Antibody variants against a cyanobacterial TIGR03792 family protein

This site on a TIGR03792 family protein from Cyanobacteriota posed a problem of mixed chemistry. Its helices, strands and loops carried many acidic side chains among aromatic and aliphatic ones, so an antibody Fv had to cover nonpolar surface without stranding charged groups away from water. All structures and binding effects described here were computed, not measured.

Target sequence: MVIEWLTFEMAPEHRERFIQADTEIWTAALSQYSGFVSKEIWIDPARENQVTAVIRWSTREAWKSIPGDALEPVAQRFNQALEFDYEMVESREFQVRRFPTTT

Starting Fv: VH: QVQLVQSGAEVKKPGASVKVSCKASGYTDTDYSMHWVRQAPGQGLEWMGRISPSSGSTKYAPRLQDRVTMTRDTSTSTVYMELSSLRSEDTAVYYCARLGGSRHDYWGQGTTVTVSS VL: DVVMTQSPLSLPVTLGQPASISCKSSQSPSSTYAYNNLNWFQQRPGQSPRRLIYWISNRDSGVPDRFSGSGSGTDFTLKISRVEAEDVGVYYCMQEGIDQDTFGQGTRLEIK

Backbone model:
Amino acid sequence: MVIEWLTFEMAPEHRERFIQADTEIWTAALSQYSGFVSKEIWIDPARENQVTAVIRWSTREAWKSIPGDALEPVAQRFNQALEFDYEMVESREFQVRRFPTTT
Amino acid sequence: QVQLVQSGAEVKKPGASVKVSCKASGYTDTDYSMHWVRQAPGQGLEWMGRISPSSGSTKYAPRLQDRVTMTRDTSTSTVYMELSSLRSEDTAVYYCARLGGSRHDYWGQGTTVTVSS
Amino acid sequence: DVVMTQSPLSLPVTLGQPASISCKSSQSPSSTYAYNNLNWFQQRPGQSPRRLIYWISNRDSGVPDRFSGSGSGTDFTLKISRVEAEDVGVYYCMQEGIDQDTFGQGTRLEIK
Repeated sequence: MVIEWLTFEMAPEHRERFIQADTEIWTAALSQYSGFVSKEIWIDPARENQVTAVIRWSTREAWKSIPGDALEPVAQRFNQALEFDYEMVESREFQVRRFPTTT
Repeated sequence: QVQLVQSGAEVKKPGASVKVSCKASGYTDTDYSMHWVRQAPGQGLEWMGRISPSSGSTKYAPRLQDRVTMTRDTSTSTVYMELSSLRSEDTAVYYCARLGGSRHDYWGQGTTVTVSS
Repeated sequence: DVVMTQSPLSLPVTLGQPASISCKSSQSPSSTYAYNNLNWFQQRPGQSPRRLIYWISNRDSGVPDRFSGSGSGTDFTLKISRVEAEDVGVYYCMQEGIDQDTFGQGTRLEIK
């Protein structure tokens, strides 16, 4: 399992619109791929201008095999749905080495 | 109409600093970043950095990070770029530009900065 | 550092003929959201630059439909279907990144 960890910045008043559009457009599109496991949205309470997306992929190959020309229209729809700038300020990849043990 | 109007030409000596202003007039959209781009004589475009007018967040080109500072004054719709420790290779035309994704781009007229010993 | 490599650097073209400019990035897209981060700019002699194409293939308002952009991954192309005299100038690709934006070195388009 691989984690795609993305942090975005925008004006604080646009944060909820960003999350809503992300759910409706990006999450809806990515959830159709068999490699997509889950996605969470994290908010740092000390940083009102930031949104973190945490995407879980089954394998790196399943993630990286999604054709760029399949993702380009999704990115265009998402960016067109927003009427404000945002920036991606961090992008990280993690490999899950051990999963949490549930009781 | 939106226009970006920059401050006038400057002549500086090596080691000095320069501060260029860029004022938006007409309809102003503060939700989009303002970029600074420079062009040395006979050379291509070099991205210097960007500032968000609404949040004040900045990103600087790594080669300039130690010498460049970008600031804003939202009350006057003005952004500033300051370059310190000037060298002769900093001689260029300095542009501000609003580059907002699907929104129409706007460019300032350019500000010539000449650094000579 | 990201390097954007344009080809050719000098492009003499006969009026009415097509032109094609290549741009290659030294880095692949690093994230799922990064697939629309390439822009094309035109700078006519003595003028400020202007954007022609945003998000790889979208024309800006007022840009003639003879301009088109395409590409994905690290390889991008600007095409002019029929070059006109007003198209003389220097063309730049620019890739937006997390830490920096990067211009290509430019392609000078001239009429033969």

Binder residues carry the prefix H: for the heavy chain or L: for the light chain, and target residues have none. Numbering is sequential along each chain and follows no antibody scheme. The parent sequence means the best design at that point.

Design 1. The substitutions were L:Y33→W + L:Y35→E + L:I98→L. L:Y33 had lain against L6, F8, W26 and M88 and hydrogen-bonded to D22 and K39. L:I98 had touched M88 and V89, while L:Y35 had no stable partner. The binder ended up with worse predicted binding than the start. L:W33 reached F18, F78 and Y86 but traded both hydrogen bonds for one to Y86, L:E35 grazed acidic E72, and L:L98 extended to E90 and S91. H:D31 also lost its backbone bond to D85. Disturbed polar pairing or charge repulsion may have contributed.

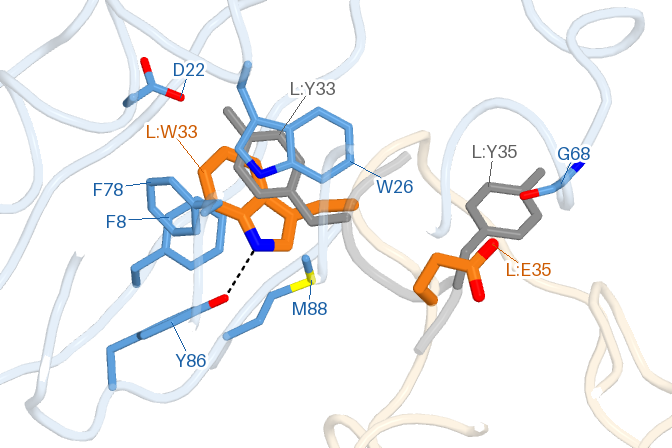
L:Y33→W + L:Y35→E near F8, D22, W26 and Y86, with old side chains gray, new ones orange and target residues blue. Here and below, any dashes link polar atoms that lie close in one sampled model; a bond that most other predictions lack is treated as absent in the text.

Design 2. In H:Y32→F + L:S30→D, the tyrosine had rested on E83, F84 and D85 and bonded to the E83 backbone, and the serine had brushed K64 and S91. Computed affinity did not move appreciably. H:F32 kept only D85, while L:D30 made a backbone hydrogen bond to K64, possibly offsetting the loss.

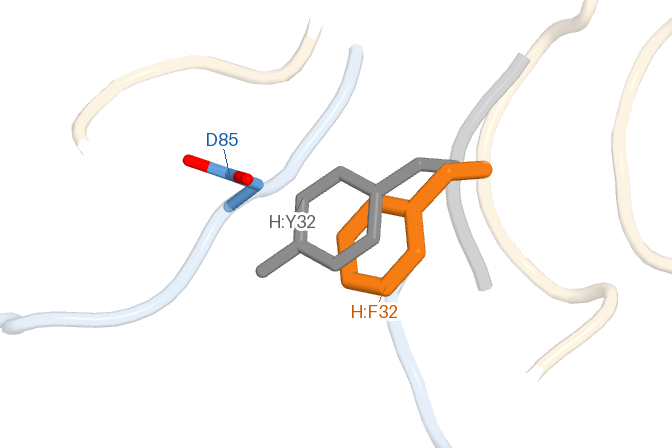
H:Y32→F beside D85, with the old binder overlaid on the new pose.

Design 3. L:Y35→K replaced a CDR-L1 tyrosine that had no lasting contact. With the lysine in place, predicted binding stayed level. It leaned on L71 but formed no salt bridge, so its charge apparently went unused.

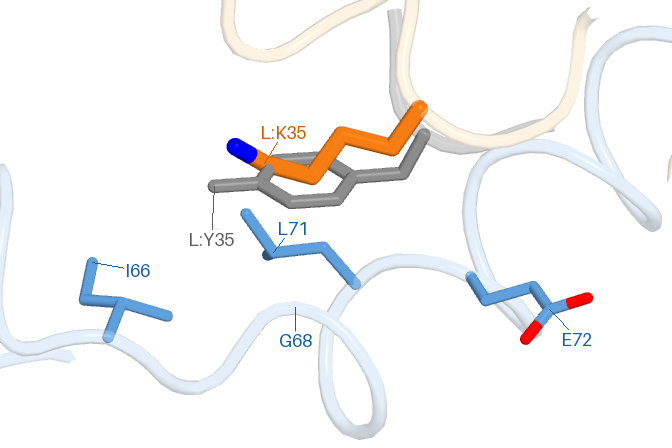
L:Y35→K with I66, G68, L71 and E72.

Design 4. H:S57→T + L:Y33→E + L:W55→I changed the serine bonded to E9, the tyrosine bonded to D22 and K39, and a tryptophan lying on N79 and Q80. Modelled binding was preserved in this mutant. L:E33 formed a salt bridge with K39 despite sitting near D22, L:I55 kept N79 and made a backbone bond to Q76, and H:T57 only skimmed E9. The new polar links, including one from L:N58 to Q80, may have compensated for lost aromatic packing.

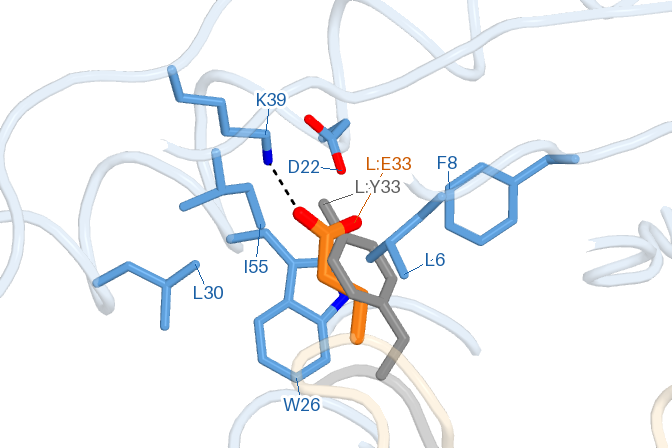
L:Y33→E among L6, F8, D22, W26 and K39.

Design 5. L:S31→Y enlarged a CDR-L1 residue that sat against M88. The binder was predicted to bind about as well as before. The ring added S91, while H:D31 stopped packing against H14, so any local gain may have been cancelled elsewhere.

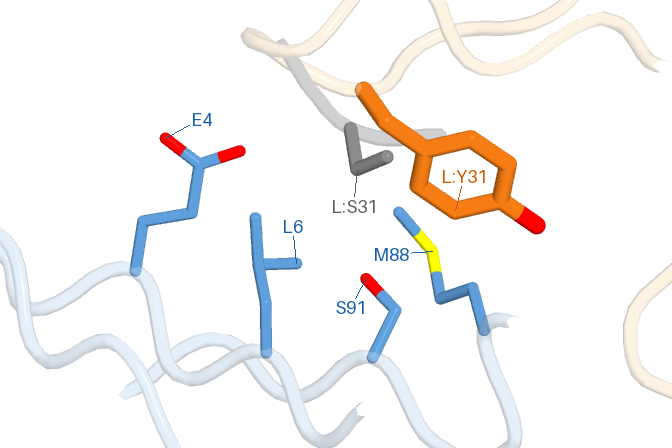
L:S31→Y with E4, L6, M88 and S91.

Design 6. H:Y32→P + L:P29→N + L:N58→G removed the ring covering E83 to D85, a proline without a steady partner, and an asparagine grazing Q76 and Q80. Expected affinity was essentially unmoved. The pose shifted, H:P32 scarcely reached D85 and E87, and neither new light-chain residue engaged the target. H:D31 left H14 while L:W55 gained Y86, suggesting an exchange of comparable contacts.

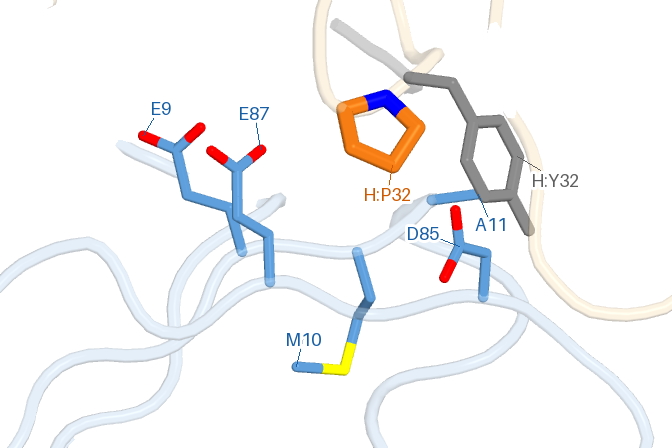
H:Y32→P near E9, D85 and E87, with the old binder superimposed on the new pose.

Design 7. H:S52→L altered a CDR-H2 serine that made no consistent contact. With leucine in place, predicted binding rose sharply, and this became the parent sequence. H:L52 lay across D85, Y86 and E87. Nearby, H:S57 met E87 and H:K59 bonded to the M88 backbone, although L:I98 lost V89. Even acidic residues offer nonpolar carbon atoms, and leucine probably filled a gap over these that serine could not span.

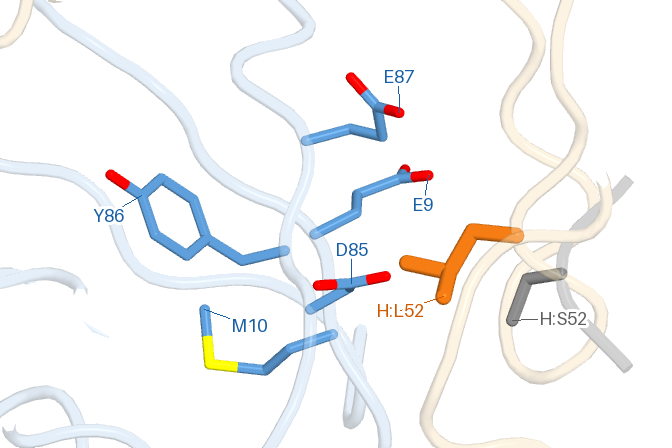
H:S52→L with E9, M10, D85, Y86 and E87.

Design 8. H:S54→L + L:W55→Q replaced a serine against A11 and the tryptophan, which now covered Q76, N79 and Q80. The mutant's computed binding was greatly diminished. H:L54 found no stable contact, L:Q55 kept only N79, and both H:S57 and H:K59 lost their packing on E87. CDR-H2 may have been unseated, but the effects of the two substitutions could not be separated.

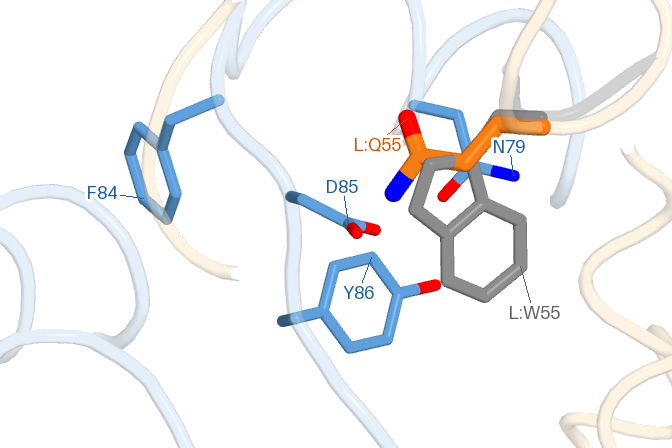
L:W55→Q near N79, F84, D85 and Y86, with the old binder overlaid on the new pose.

Design 9. In H:D29→F + H:S55→T + L:Y35→P, the aspartate had no steady partner, the serine had brushed E9 and N49, and the tyrosine had come to rest on A75. The binder ended up binding better in the prediction, and all three were carried forward. H:T55 fitted against E9, M10 and N49, L:P35 touched E72 and A75, and H:R103 gained a salt bridge to D85. H:F29 remained unengaged, though removing a negative charge may have helped against an acidic target. No single substitution could be credited.

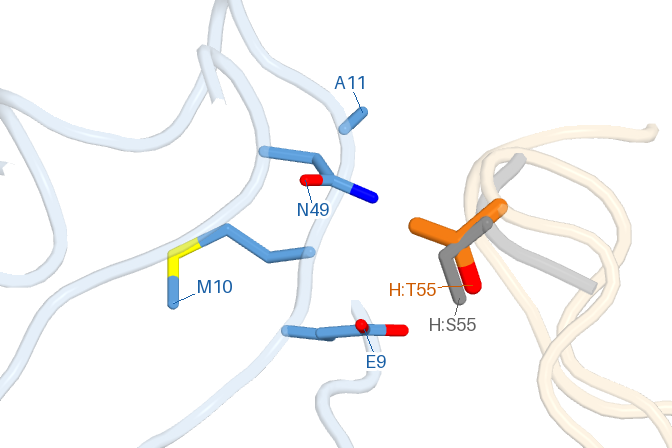
H:S55→T with E9, M10, A11 and N49.

Design 10. H:D31→G removed a CDR-H1 side chain that hydrogen-bonded to H14 and touched F84, but also lay near the like charge of E13. Under this substitution, predicted affinity moved downward. Glycine retained only the backbone bond to D85. The aspartate's contacts probably outweighed any repulsion, and glycine may also have loosened the loop.

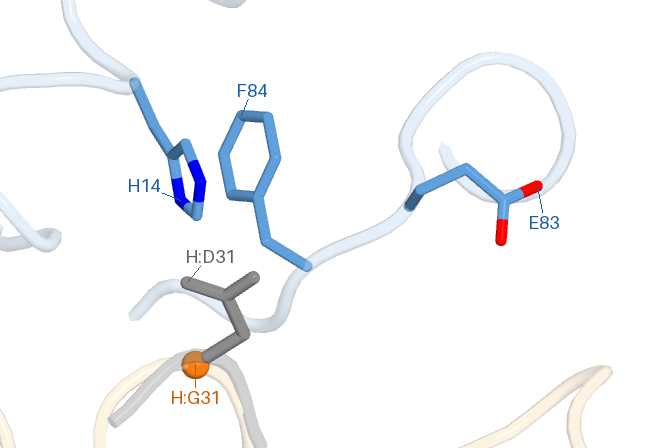
H:D31→G with H14, E83 and F84.

Design 11. H:L52→S + H:S57→V took away the leucine spanning D85 to E87 and a serine against E87. With both in place, modelled binding fell steeply. H:S52 had no lasting contact, H:V57 only grazed E9, and H:T55 and H:K59 lost packing on M10 and E87, respectively. Given design 7, loss of the leucine was the likeliest cause, although the valine may have contributed.

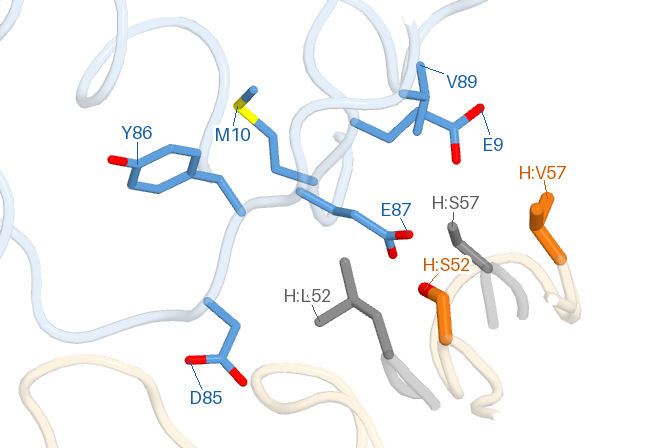
H:L52→S + H:S57→V with E9, D85, Y86 and E87.

Design 12. H:S54→I + L:W55→S changed the serine now bonded to the A11 backbone and the tryptophan over Q76, N79 and Q80. Predicted target binding was preserved. H:I54 lost the hydrogen bond but lay against M10 and A11, H:L52 gained E9, and L:S55 kept only Q76. Unlike leucine in design 8, isoleucine stayed engaged, perhaps balancing the lost contacts.

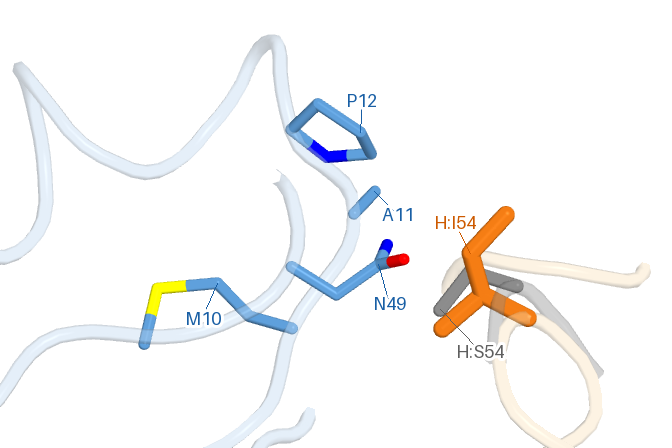
H:S54→I with M10, A11, P12 and N49.

Design 13. H:T55→S reversed one substitution from design 9, at a threonine touching E9, M10 and N49. Computed binding ended up about the same as for the parent sequence. Serine kept only E9, to which it hydrogen-bonded. The threonine's methyl group therefore seemed unlikely to explain the earlier gain alone.

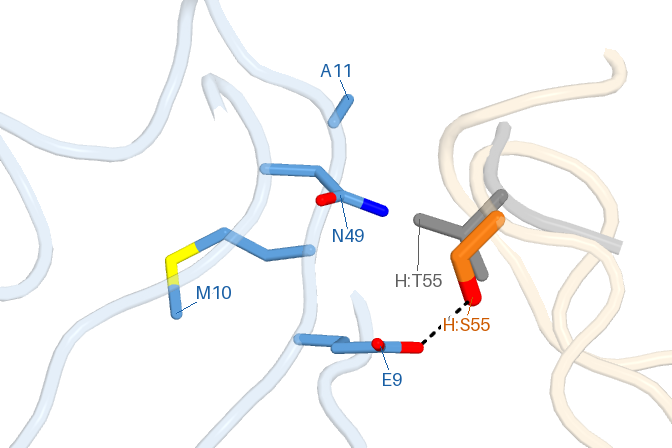
H:T55→S beside E9, M10, A11 and N49.

Design 14. H:S54→W + H:S102→Y + L:I98→M replaced residues that had, respectively, bonded to A11, brushed Q80 and rested on M88. Expected affinity moved far downward. H:W54 touched M10, A11 and D85, H:Y102 met N79, and L:M98 added E90 and S91. However, H:L52 lost D85 and Y86, and H:Y32 lost its packing on E83. The bulky tryptophan may have displaced the leucine, though it was not tested alone.

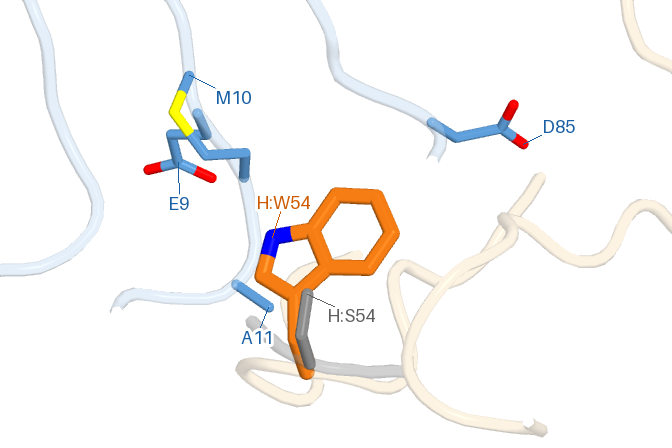
H:S54→W with E9, M10, A11 and D85.

Design 15. L:I98→E put a charge in CDR-L3 where isoleucine had touched M88. Predicted binding stayed level. Glutamate still lay against M88, presumably through its methylene groups, and the accompanying loss of contact between H:L52 and E87 had no evident cost.

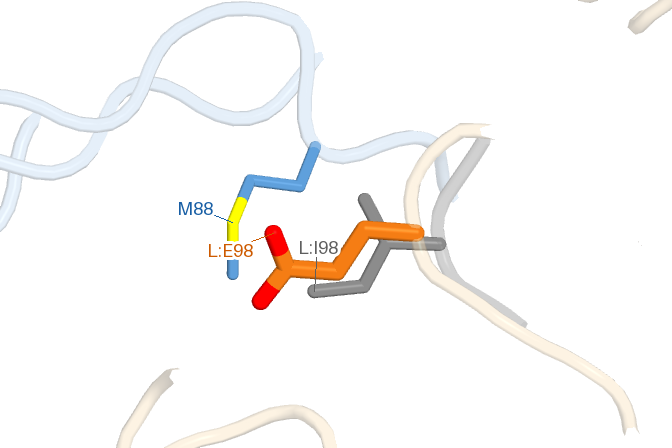
L:I98→E beside M88.

Design 16. L:P35→V + L:I98→V changed the proline on E72 and A75 and the isoleucine on M88. The mutant's modelled binding was enhanced, and it became the parent sequence. L:V35 added L71, while L:V98 kept M88. H:Y32 and H:S33 settled against D85 as the H:R103 salt bridge disappeared. A closer fit along the target helix was a plausible reason, but neither valine was tested separately, and touching L71 had not sufficed in design 3.

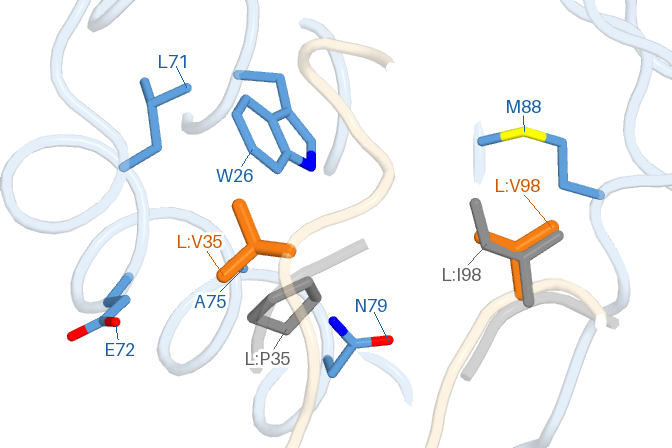
L:P35→V + L:I98→V with L71, E72, A75 and M88.

Design 17. L:T32→N replaced a threonine that hydrogen-bonded to E4 and W63 and touched L30. The binder ended up with much the same predicted affinity. Asparagine retained E4 and L30 but lost W63, suggesting that this bond contributed little on balance.

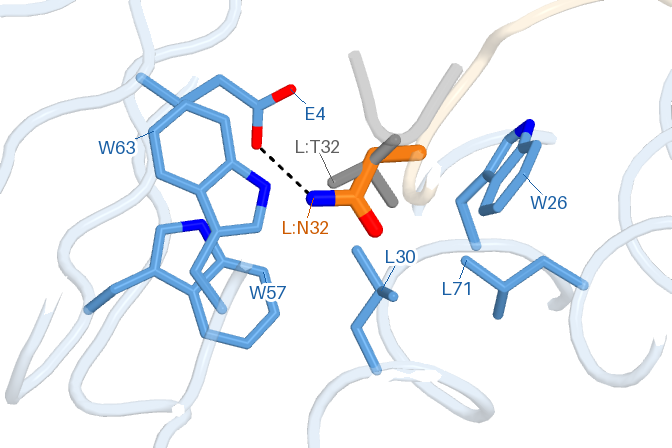
L:T32→N with E4, W26, L30 and W63.

Design 18. L:Y54→P altered a framework tyrosine in marginal contact with Q80. Under this substitution, computed affinity hardly moved. Proline made no stable contact, consistent with a peripheral position.

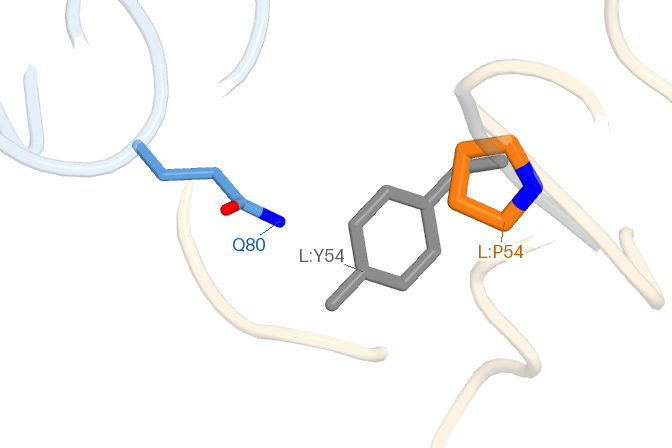
L:Y54→P near Q80.

Design 16 was the best overall, combining H:D29→F + H:S52→L + H:S55→T + L:Y35→V + L:I98→V. It was predicted to bind far better than the start, and its interface was modelled with confidence.

Final Fv: VH: QVQLVQSGAEVKKPGASVKVSCKASGYTFTDYSMHWVRQAPGQGLEWMGRILPSTGSTKYAPRLQDRVTMTRDTSTSTVYMELSSLRSEDTAVYYCARLGGSRHDYWGQGTTVTVSS VL: DVVMTQSPLSLPVTLGQPASISCKSSQSPSSTYAVNNLNWFQQRPGQSPRRLIYWISNRDSGVPDRFSGSGSGTDFTLKISRVEAEDVGVYYCMQEGVDQDTFGQGTRLEIK

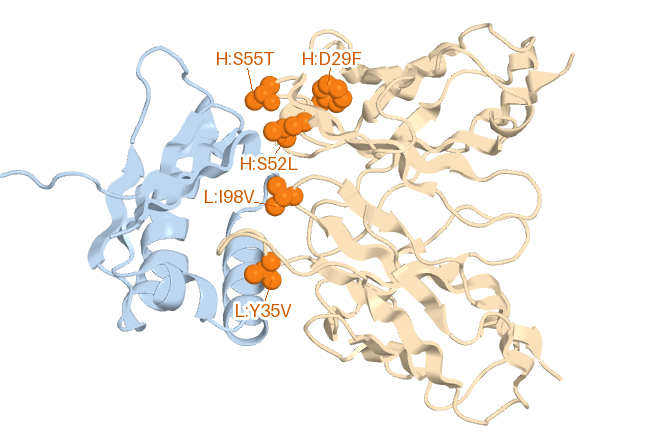
The final complex, with the target pale blue, the binder pale orange and side chains that differ from the start as orange spheres.

The predictions most clearly favored leucine at H:52, lying across D85, Y86 and E87, and aspartate over glycine at H:31, paired with H14. Around these, H:R50 formed a salt bridge with E87 and H:K59 bonded to the M88 backbone, although neither was varied. Serine and threonine both suited H:55. On the light chain, the favored combination placed compact valines at L:35, against L71, E72 and A75, and at L:98, against M88. L:32 accepted either threonine or asparagine as a partner for E4. H:Y32, L:Y33 and L:W55 made broad contacts, yet each was replaceable in at least one combination.

The changes to avoid, by these predictions, were shrinking H:52 to serine and removing the H:31 side chain. Leucine or tryptophan at H:54 also warranted caution, as did the combination of tryptophan at L:33 with glutamate at L:35, though that evidence came only from designs with further substitutions. Overall, the models favored moderate aliphatic side chains that filled gaps while leaving the heavy chain seated along E83 to E87.